# A minibinder against a PepSY domain-containing protein

The target is a PepSY domain-containing protein from Acidobacteriota, possibly just one domain of it.

Target sequence: MTMRLSTLALSSAIALAAHAASNVVPTPTRSACRATLSQADARLLAAATPNARAFQQNLHASLSTAIERSNATNVAVRVQATTPDHGKQEVGVYTVNLRSGRVTDDDQEPADDRETGAVRQRLIAKHCH

Its site combines a helical face (P50, N51, A54, F55, N58, L59), a strand (Q89 to G92) and loops bearing H60, H86 and the acidic stretch around D105. The binder has 63 residues.

Starting design: MARKLTKREEKQIEFAVKVLFDEADNGRDVDGVLSFMADLAEANPAYIPKMGEYIEIFAKERA

Predicted starting complex, target first:
Amino acid sequence: MTMRLSTLALSSAIALAAHAASNVVPTPTRSACRATLSQADARLLAAATPNARAFQQNLHASLSTAIERSNATNVAVRVQATTPDHGKQEVGVYTVNLRSGRVTDDDQEPADDRETGAVRQRLIAKHCH
Amino acid sequence: MARKLTKREEKQIEFAVKVLFDEADNGRDVDGVLSFMADLAEANPAYIPKMGEYIEIFAKERA
Repeated sequence: MTMRLSTLALSSAIALAAHAASNVVPTPTRSACRATLSQADARLLAAATPNARAFQQNLHASLSTAIERSNATNVAVRVQATTPDHGKQEVGVYTVNLRSGRVTDDDQEPADDRETGAVRQRLIAKHCH
Repeated sequence: MARKLTKREEKQIEFAVKVLFDEADNGRDVDGVLSFMADLAEANPAYIPKMGEYIEIFAKERA
């Protein structure tokens, strides 16, 4: 009777330290702070609106975003909230100006607040390092 | 000047009030939905009178 010792341990949890595989520390570049935000930045801003945060924080919702329309200057982002007990709810469709980072609602009225603005400043700073 | 509610925001109030009554009817904790309503009202005070409207509607339906 032969006992087989299975010692197969395939561990591929390689943290992508090589992801930062820059062999050169780049010199900081001073640049004009006129960066245009990306579509990914627009999705983050739309998910940081007060209504989106209210769903996430108080109703334990998972937020999802989808680009509904876009051009060089504006991105319309649909935000939905999936609640554990009350299904999927519409949060809104938010238009994000890629140059300013301002966010407006369906009626073209401001939809950003102070916390949305904090996210905006972080995203702008990332582009302007 | 208070921002007008969008059609979606009015639906969010209707949803919140429905959840409030459902949770109360089942003896569940309403703190989450009350905090949700409070956060909406903080973001836009125009939510407050609309919440009152839906509370009255749902209360009448249950009489």

Binder helix 1 runs along the strand toward H86, helix 2 lies against the helical face, and the N-terminal loop meets the acidic stretch. All structures and outcomes here are computed predictions, not measurements. Each round modifies the best design so far, the parent.

## Helix 2 and the helical face

Binding after E23K/F36Q/A43Q is predicted to deteriorate sharply. In the parent, the binder's F36 rests against target A54, F55, N58 and L59, while A43 touches P50 and E23 grazes H86. The variant cannot be placed reliably. A polar amide plausibly suits the largely nonpolar F36 site poorly, though any of the substitutions could contribute.

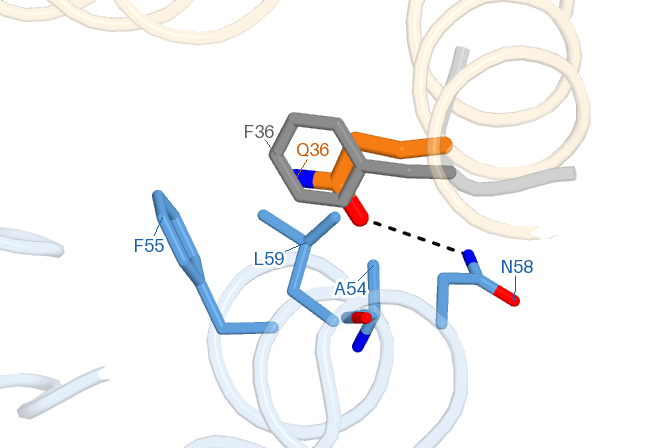
F36Q beside target A54, F55, N58 and L59, with the old side chain gray, the new one orange and target residues blue. Here and below, any dashes link polar atoms that lie close in one sampled model; the text follows the consensus of the predictions, so the two can differ.

Next comes S35V/F36M/A43M, and modelled binding drops steeply. Again no dependable complex emerges. Methionine keeps binder position 36 hydrophobic but lacks the flat ring, while the other substitutions add bulk beside target N58 and P50.

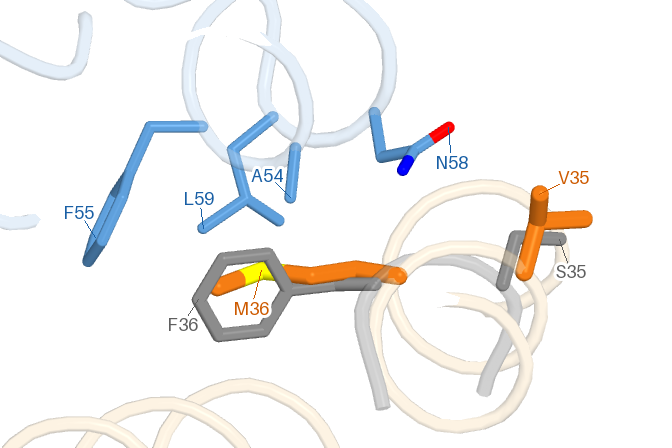
F36M and S35V with target A54, F55, N58 and L59.

## Contacts along the strand and around N51

The predicted effect of R8Q/F15I/D39E is much weaker binding. The parent's R8 lies on target G92 and V93 and forms a salt bridge with D106, although it also sits near the like-charged R78. Binder F15 fits among target F55, L59, H86 and Q89, and D39 hydrogen-bonds to N58. With no trustworthy placement for the variant, these changes cannot be separated.

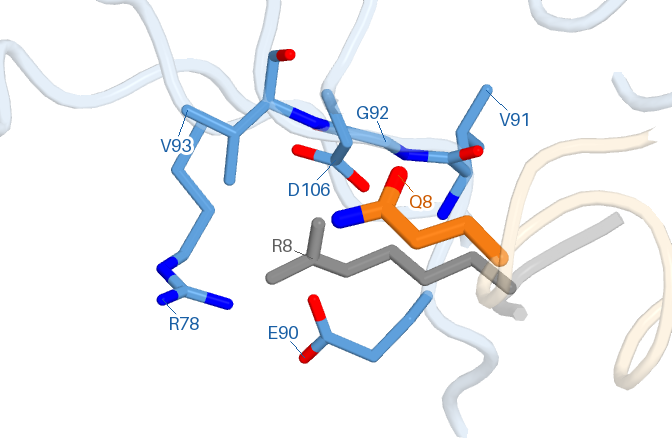
R8Q, overlaid on the parent's pose, with target R78, E90 to V93 and D106.

With T6Y/R8H/G32T, the binder is expected to bind far less avidly. Its position on the target becomes uncertain. Binder T6 had nestled against target D105 and D106, and G32 had skimmed N58 and L59, so larger side chains could crowd either spot.

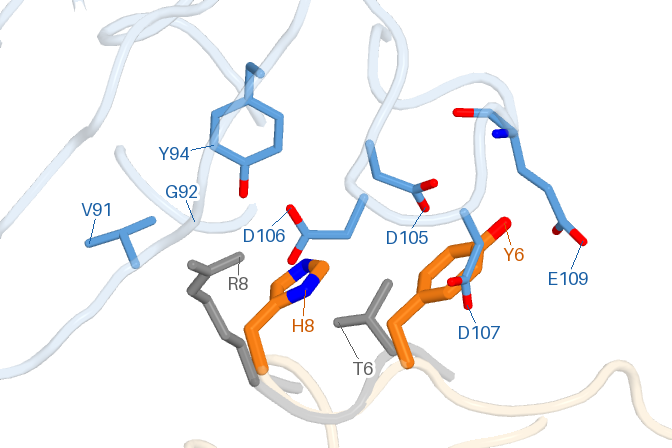
R8H and T6Y, overlaid on the parent's pose, near target V91, G92 and D105 to D107.

Binding after Y47W is expected to deteriorate. Y47, in binder helix 3, hydrogen-bonds to target N51, whereas tryptophan makes no lasting contact. Binder R8 gains a salt bridge to target D105, but this lone substitution suggests that the tyrosine hydroxyl matters more.

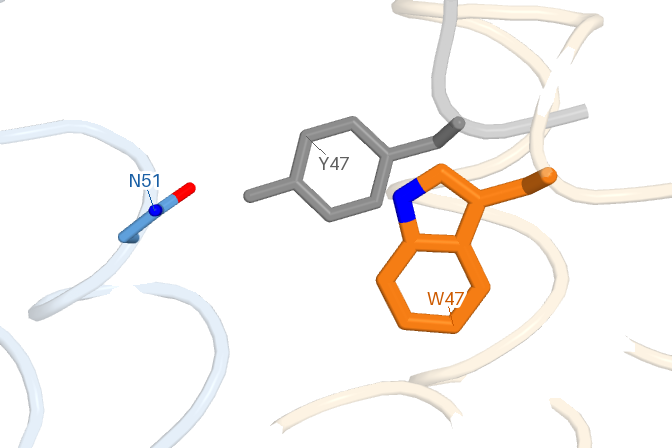
Y47W beside target N51.

For R8N/F36I/D39K, predicted binding drops heavily, and the model finds no convincing arrangement. The binder gives up the charge that paired with target D106, the ring over F55 and the aspartate that bonded to N58. Isoleucine may be too compact to stand in for F36, but it is not tested alone.

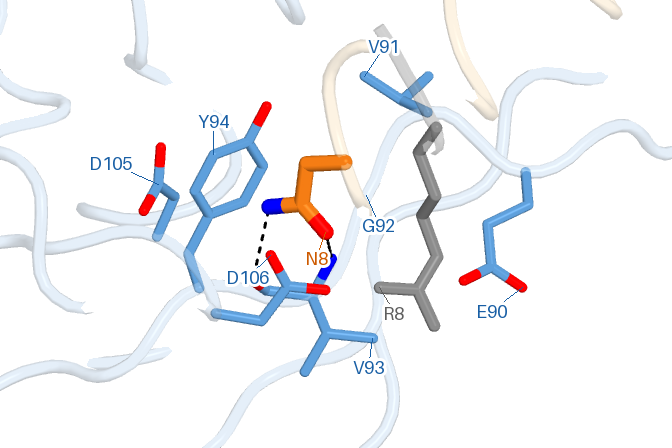
R8N with target E90 to Y94, D105 and D106.

## The acidic loop and the histidines

The computed effect of R3E is weaker binding. Binder R3 forms a salt bridge with target D105, leans on E109 and hydrogen-bonds to the P110 backbone. Glutamate holds none of these, presumably repelled by the acidic loop. The binder shifts, bringing its V33 onto target L59 and breaking the bond from Y47 to N51.

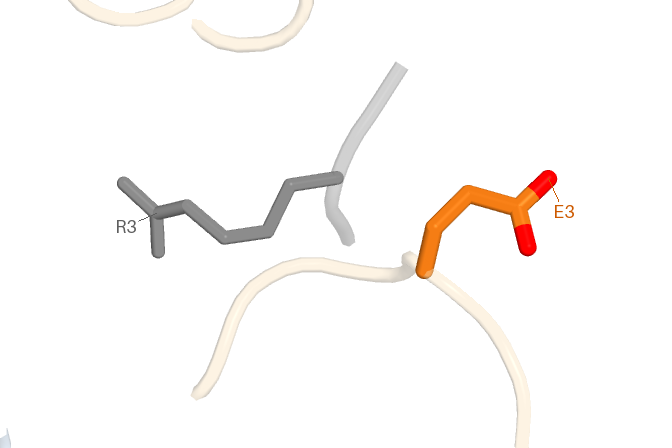
R3E, with the parent overlaid on the new pose and no target residue close enough to draw.

With D22E, the binder is predicted to bind more avidly, and this variant becomes the parent. D22, on binder helix 1, has no persistent partner, while the longer glutamate just reaches target H86. So light a contact hardly explains the gain, though glutamate's greater helix propensity may help.

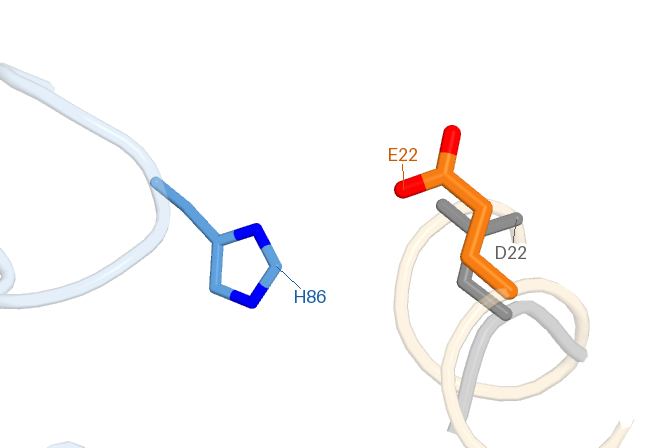
D22E near target H86.

Binding after F15Y/E23R/Y47R is predicted to deteriorate greatly. Binder Y15 keeps target H86 and Q89 and hydrogen-bonds to T83, but leaves L59. Binder R23 and R28 form salt bridges with target D85, while R47 loses N51, and T6 and R8 slip off D105 and V93 respectively. The new polar contacts apparently cannot repay what is lost.

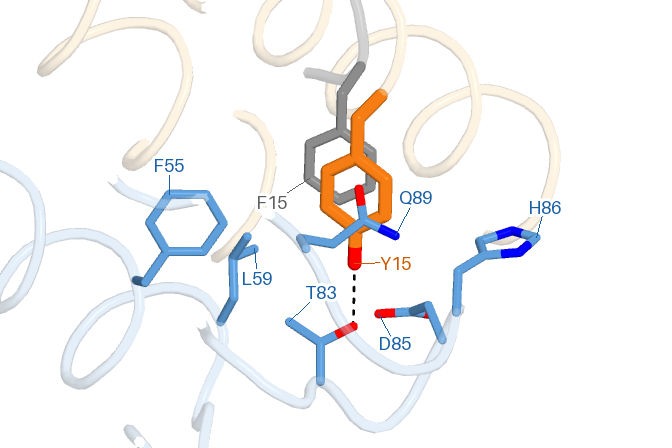
F15Y among target F55, L59, T83, D85, H86 and Q89.

The next round tries R3K/D25E/G32D; modelled binding rises, and all three are carried forward. Binder K3 keeps the salt bridge to target D105 and recovers contacts with E109 and the P110 backbone, which arginine made at the start but lacks in this parent. D32 adds a hydrogen bond to target H60 that a glycine has no side chain to offer. Position 25 stays clear of the target. The credit cannot be divided.

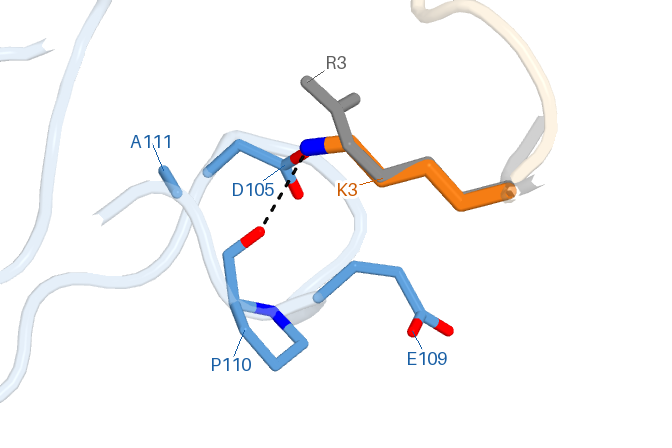
R3K with target D105, E109, P110 and A111.

The expected effect of E23A is that binding gets neither stronger nor weaker, so the parent stays. The binder loses a glancing contact with target H86, but its E22 now hydrogen-bonds to that histidine, perhaps compensating.

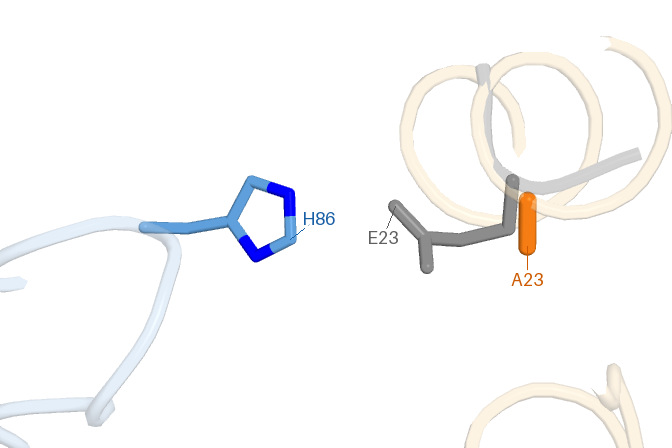
E23A near target H86.

## Helices 1 and 2 across the site

With F15R/E22D/F36V, the binder is predicted to bind much less avidly. No reliable complex is found. Besides undoing D22E, this puts a charge against target L59, H86 and Q89 and shrinks the side chain covering F55, probably stripping away much of the nonpolar interface.

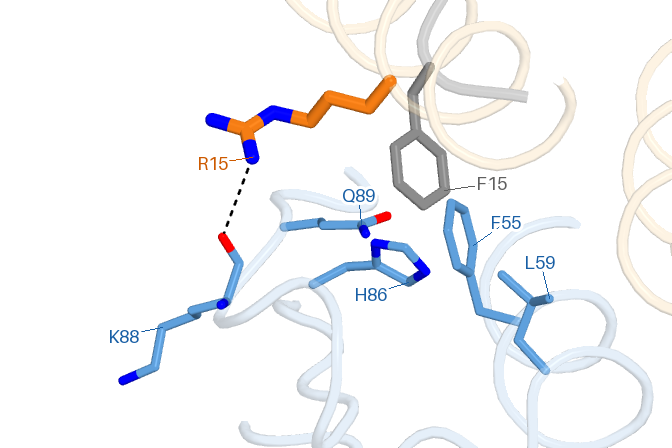
F15R among target F55, L59, H86, K88 and Q89.

Binding after K3R/R8S/A16G is expected to deteriorate markedly. Binder R3 retains target D105 and E109 but not the bond to P110. S8 only brushes the strand and D106, and Q12 loses its hydrogen bond to the target's E90 backbone. Position 16 makes no steady contact either way, but glycine could destabilize helix 1.

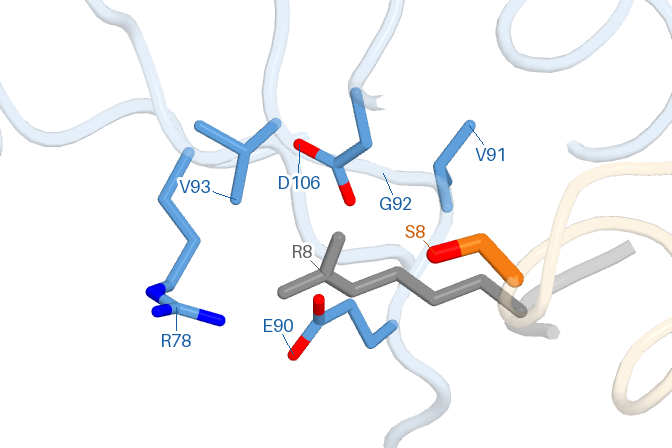
R8S with target R78, E90 to V93 and D106.

With E23H/L40P/Y47E, computed binding drops steeply and the binder has no clear placement. Its L40 and Y47 both engaged target N51, and E23 lay at the edge of H86. Proline probably also distorts helix 2, since its backbone nitrogen cannot donate a helical hydrogen bond.

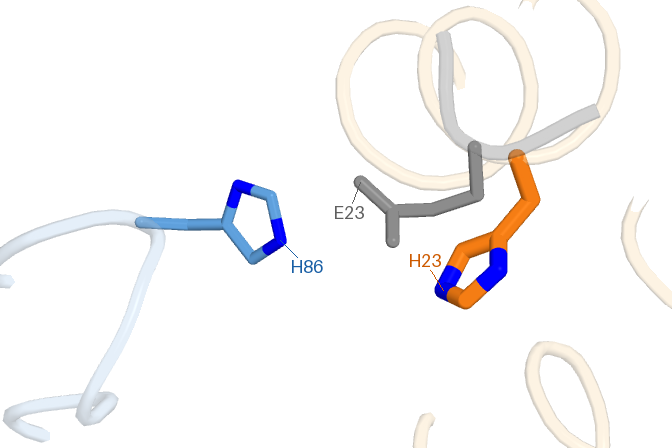
E23H, overlaid on the parent's pose, near target H86.

The predicted effect of R8D/V33F/S35H is far weaker binding, again without a credible complex. Aspartate would face the like-charged target D106, and the new rings may crowd L59 and N58, where binder V33 and S35 sat.

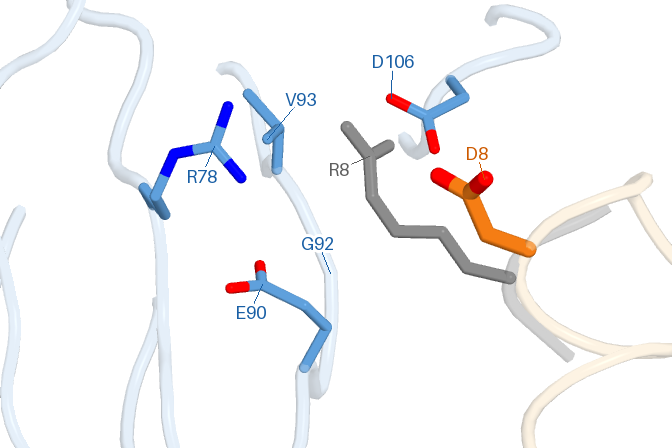
R8D, overlaid on the parent's pose, with target R78, E90, G92, V93 and D106.

With R8S/Q12I/D39S, the binder is expected to bind more avidly, and this becomes the parent. Binder Q12 had hydrogen-bonded to target N51 and the E90 and V91 backbone. I12 instead makes hydrophobic contact with F55 and V91, while binder E9 takes up bonding to N51. S8 gives up the D106 salt bridge but ends the like-charge approach to R78, and S39 merely skims A54 and N58.

Nonpolar packing at position 12 is an attractive explanation, though it is not isolated. R8S also appeared alongside K3R and A16G, so its effect may depend on its companions, and arginine is evidently not essential here.

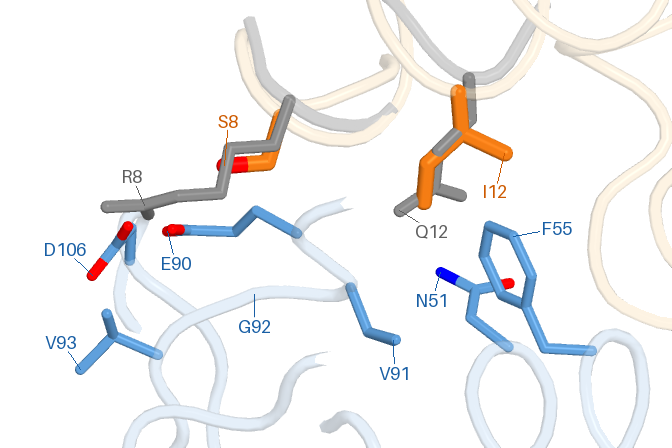
Q12I and R8S with target N51, F55, E90 to V93 and D106.

Binding after L5N/F15I/D32L is predicted to deteriorate severely, leaving no believable placement. The binder loses the ring between target F55 and H86, and leucine cannot replace the D32 hydrogen bond to H60. L5 had only grazed target D107, making it a less obvious cause.

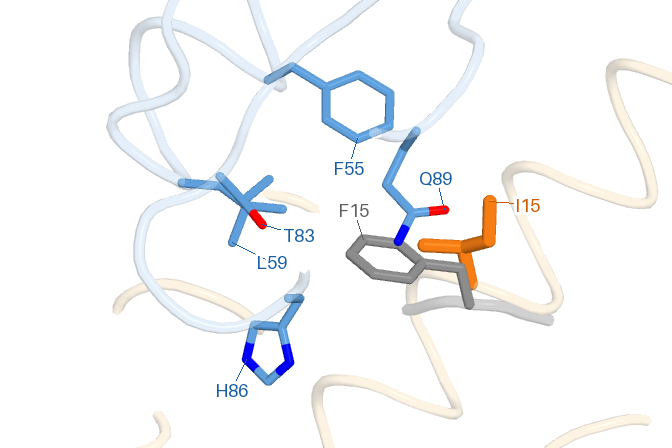
F15I among target F55, L59, T83, H86 and Q89.

## What this target wants

The best design carries R3K/R8S/Q12I/D22E/D25E/G32D/D39S. It is predicted to bind far better than the start, with a confidently modelled interface.

Final design: MAKKLTKSEEKIIEFAVKVLFEEAENGRDVDDVLSFMASLAEANPAYIPKMGEYIEIFAKERA

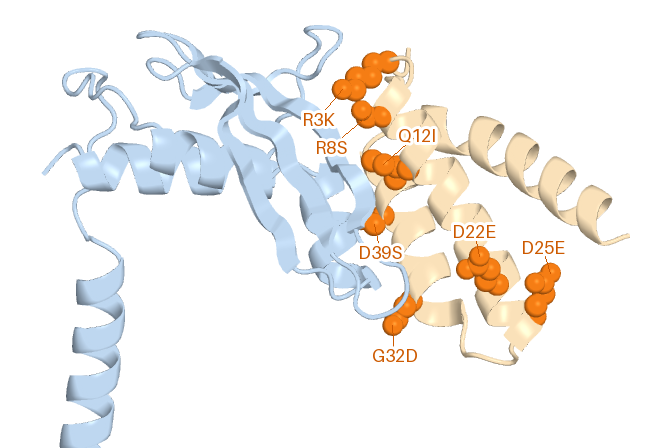
The final complex, with the target pale blue, the binder pale orange and side chains that differ from the start as orange spheres.

The predictions favor a hydrophobic center, with binder I12, F15 and F36 gathered around target F55 and extending to V91 and L59. Every variant replacing either phenylalanine fares much worse, although each has other substitutions too.

Around that center, they favor a positive side chain at binder position 3 for target D105 and tyrosine at 47 for N51, both supported by single substitutions. Glutamate is preferred to aspartate at 22, near target H86. The best design also has aspartate at 32 for H60, glutamate at 9 and leucine at 40 for N51, and small residues at 35 and 43 against N58 and P50. Serine can serve at 8 and 39, and alanine at 23.

The predictions argue against an acid at binder position 3 and, less directly, against glycine or proline substitutions within the helices, extra bulk against the target's helical face, and trading established contacts for peripheral salt bridges.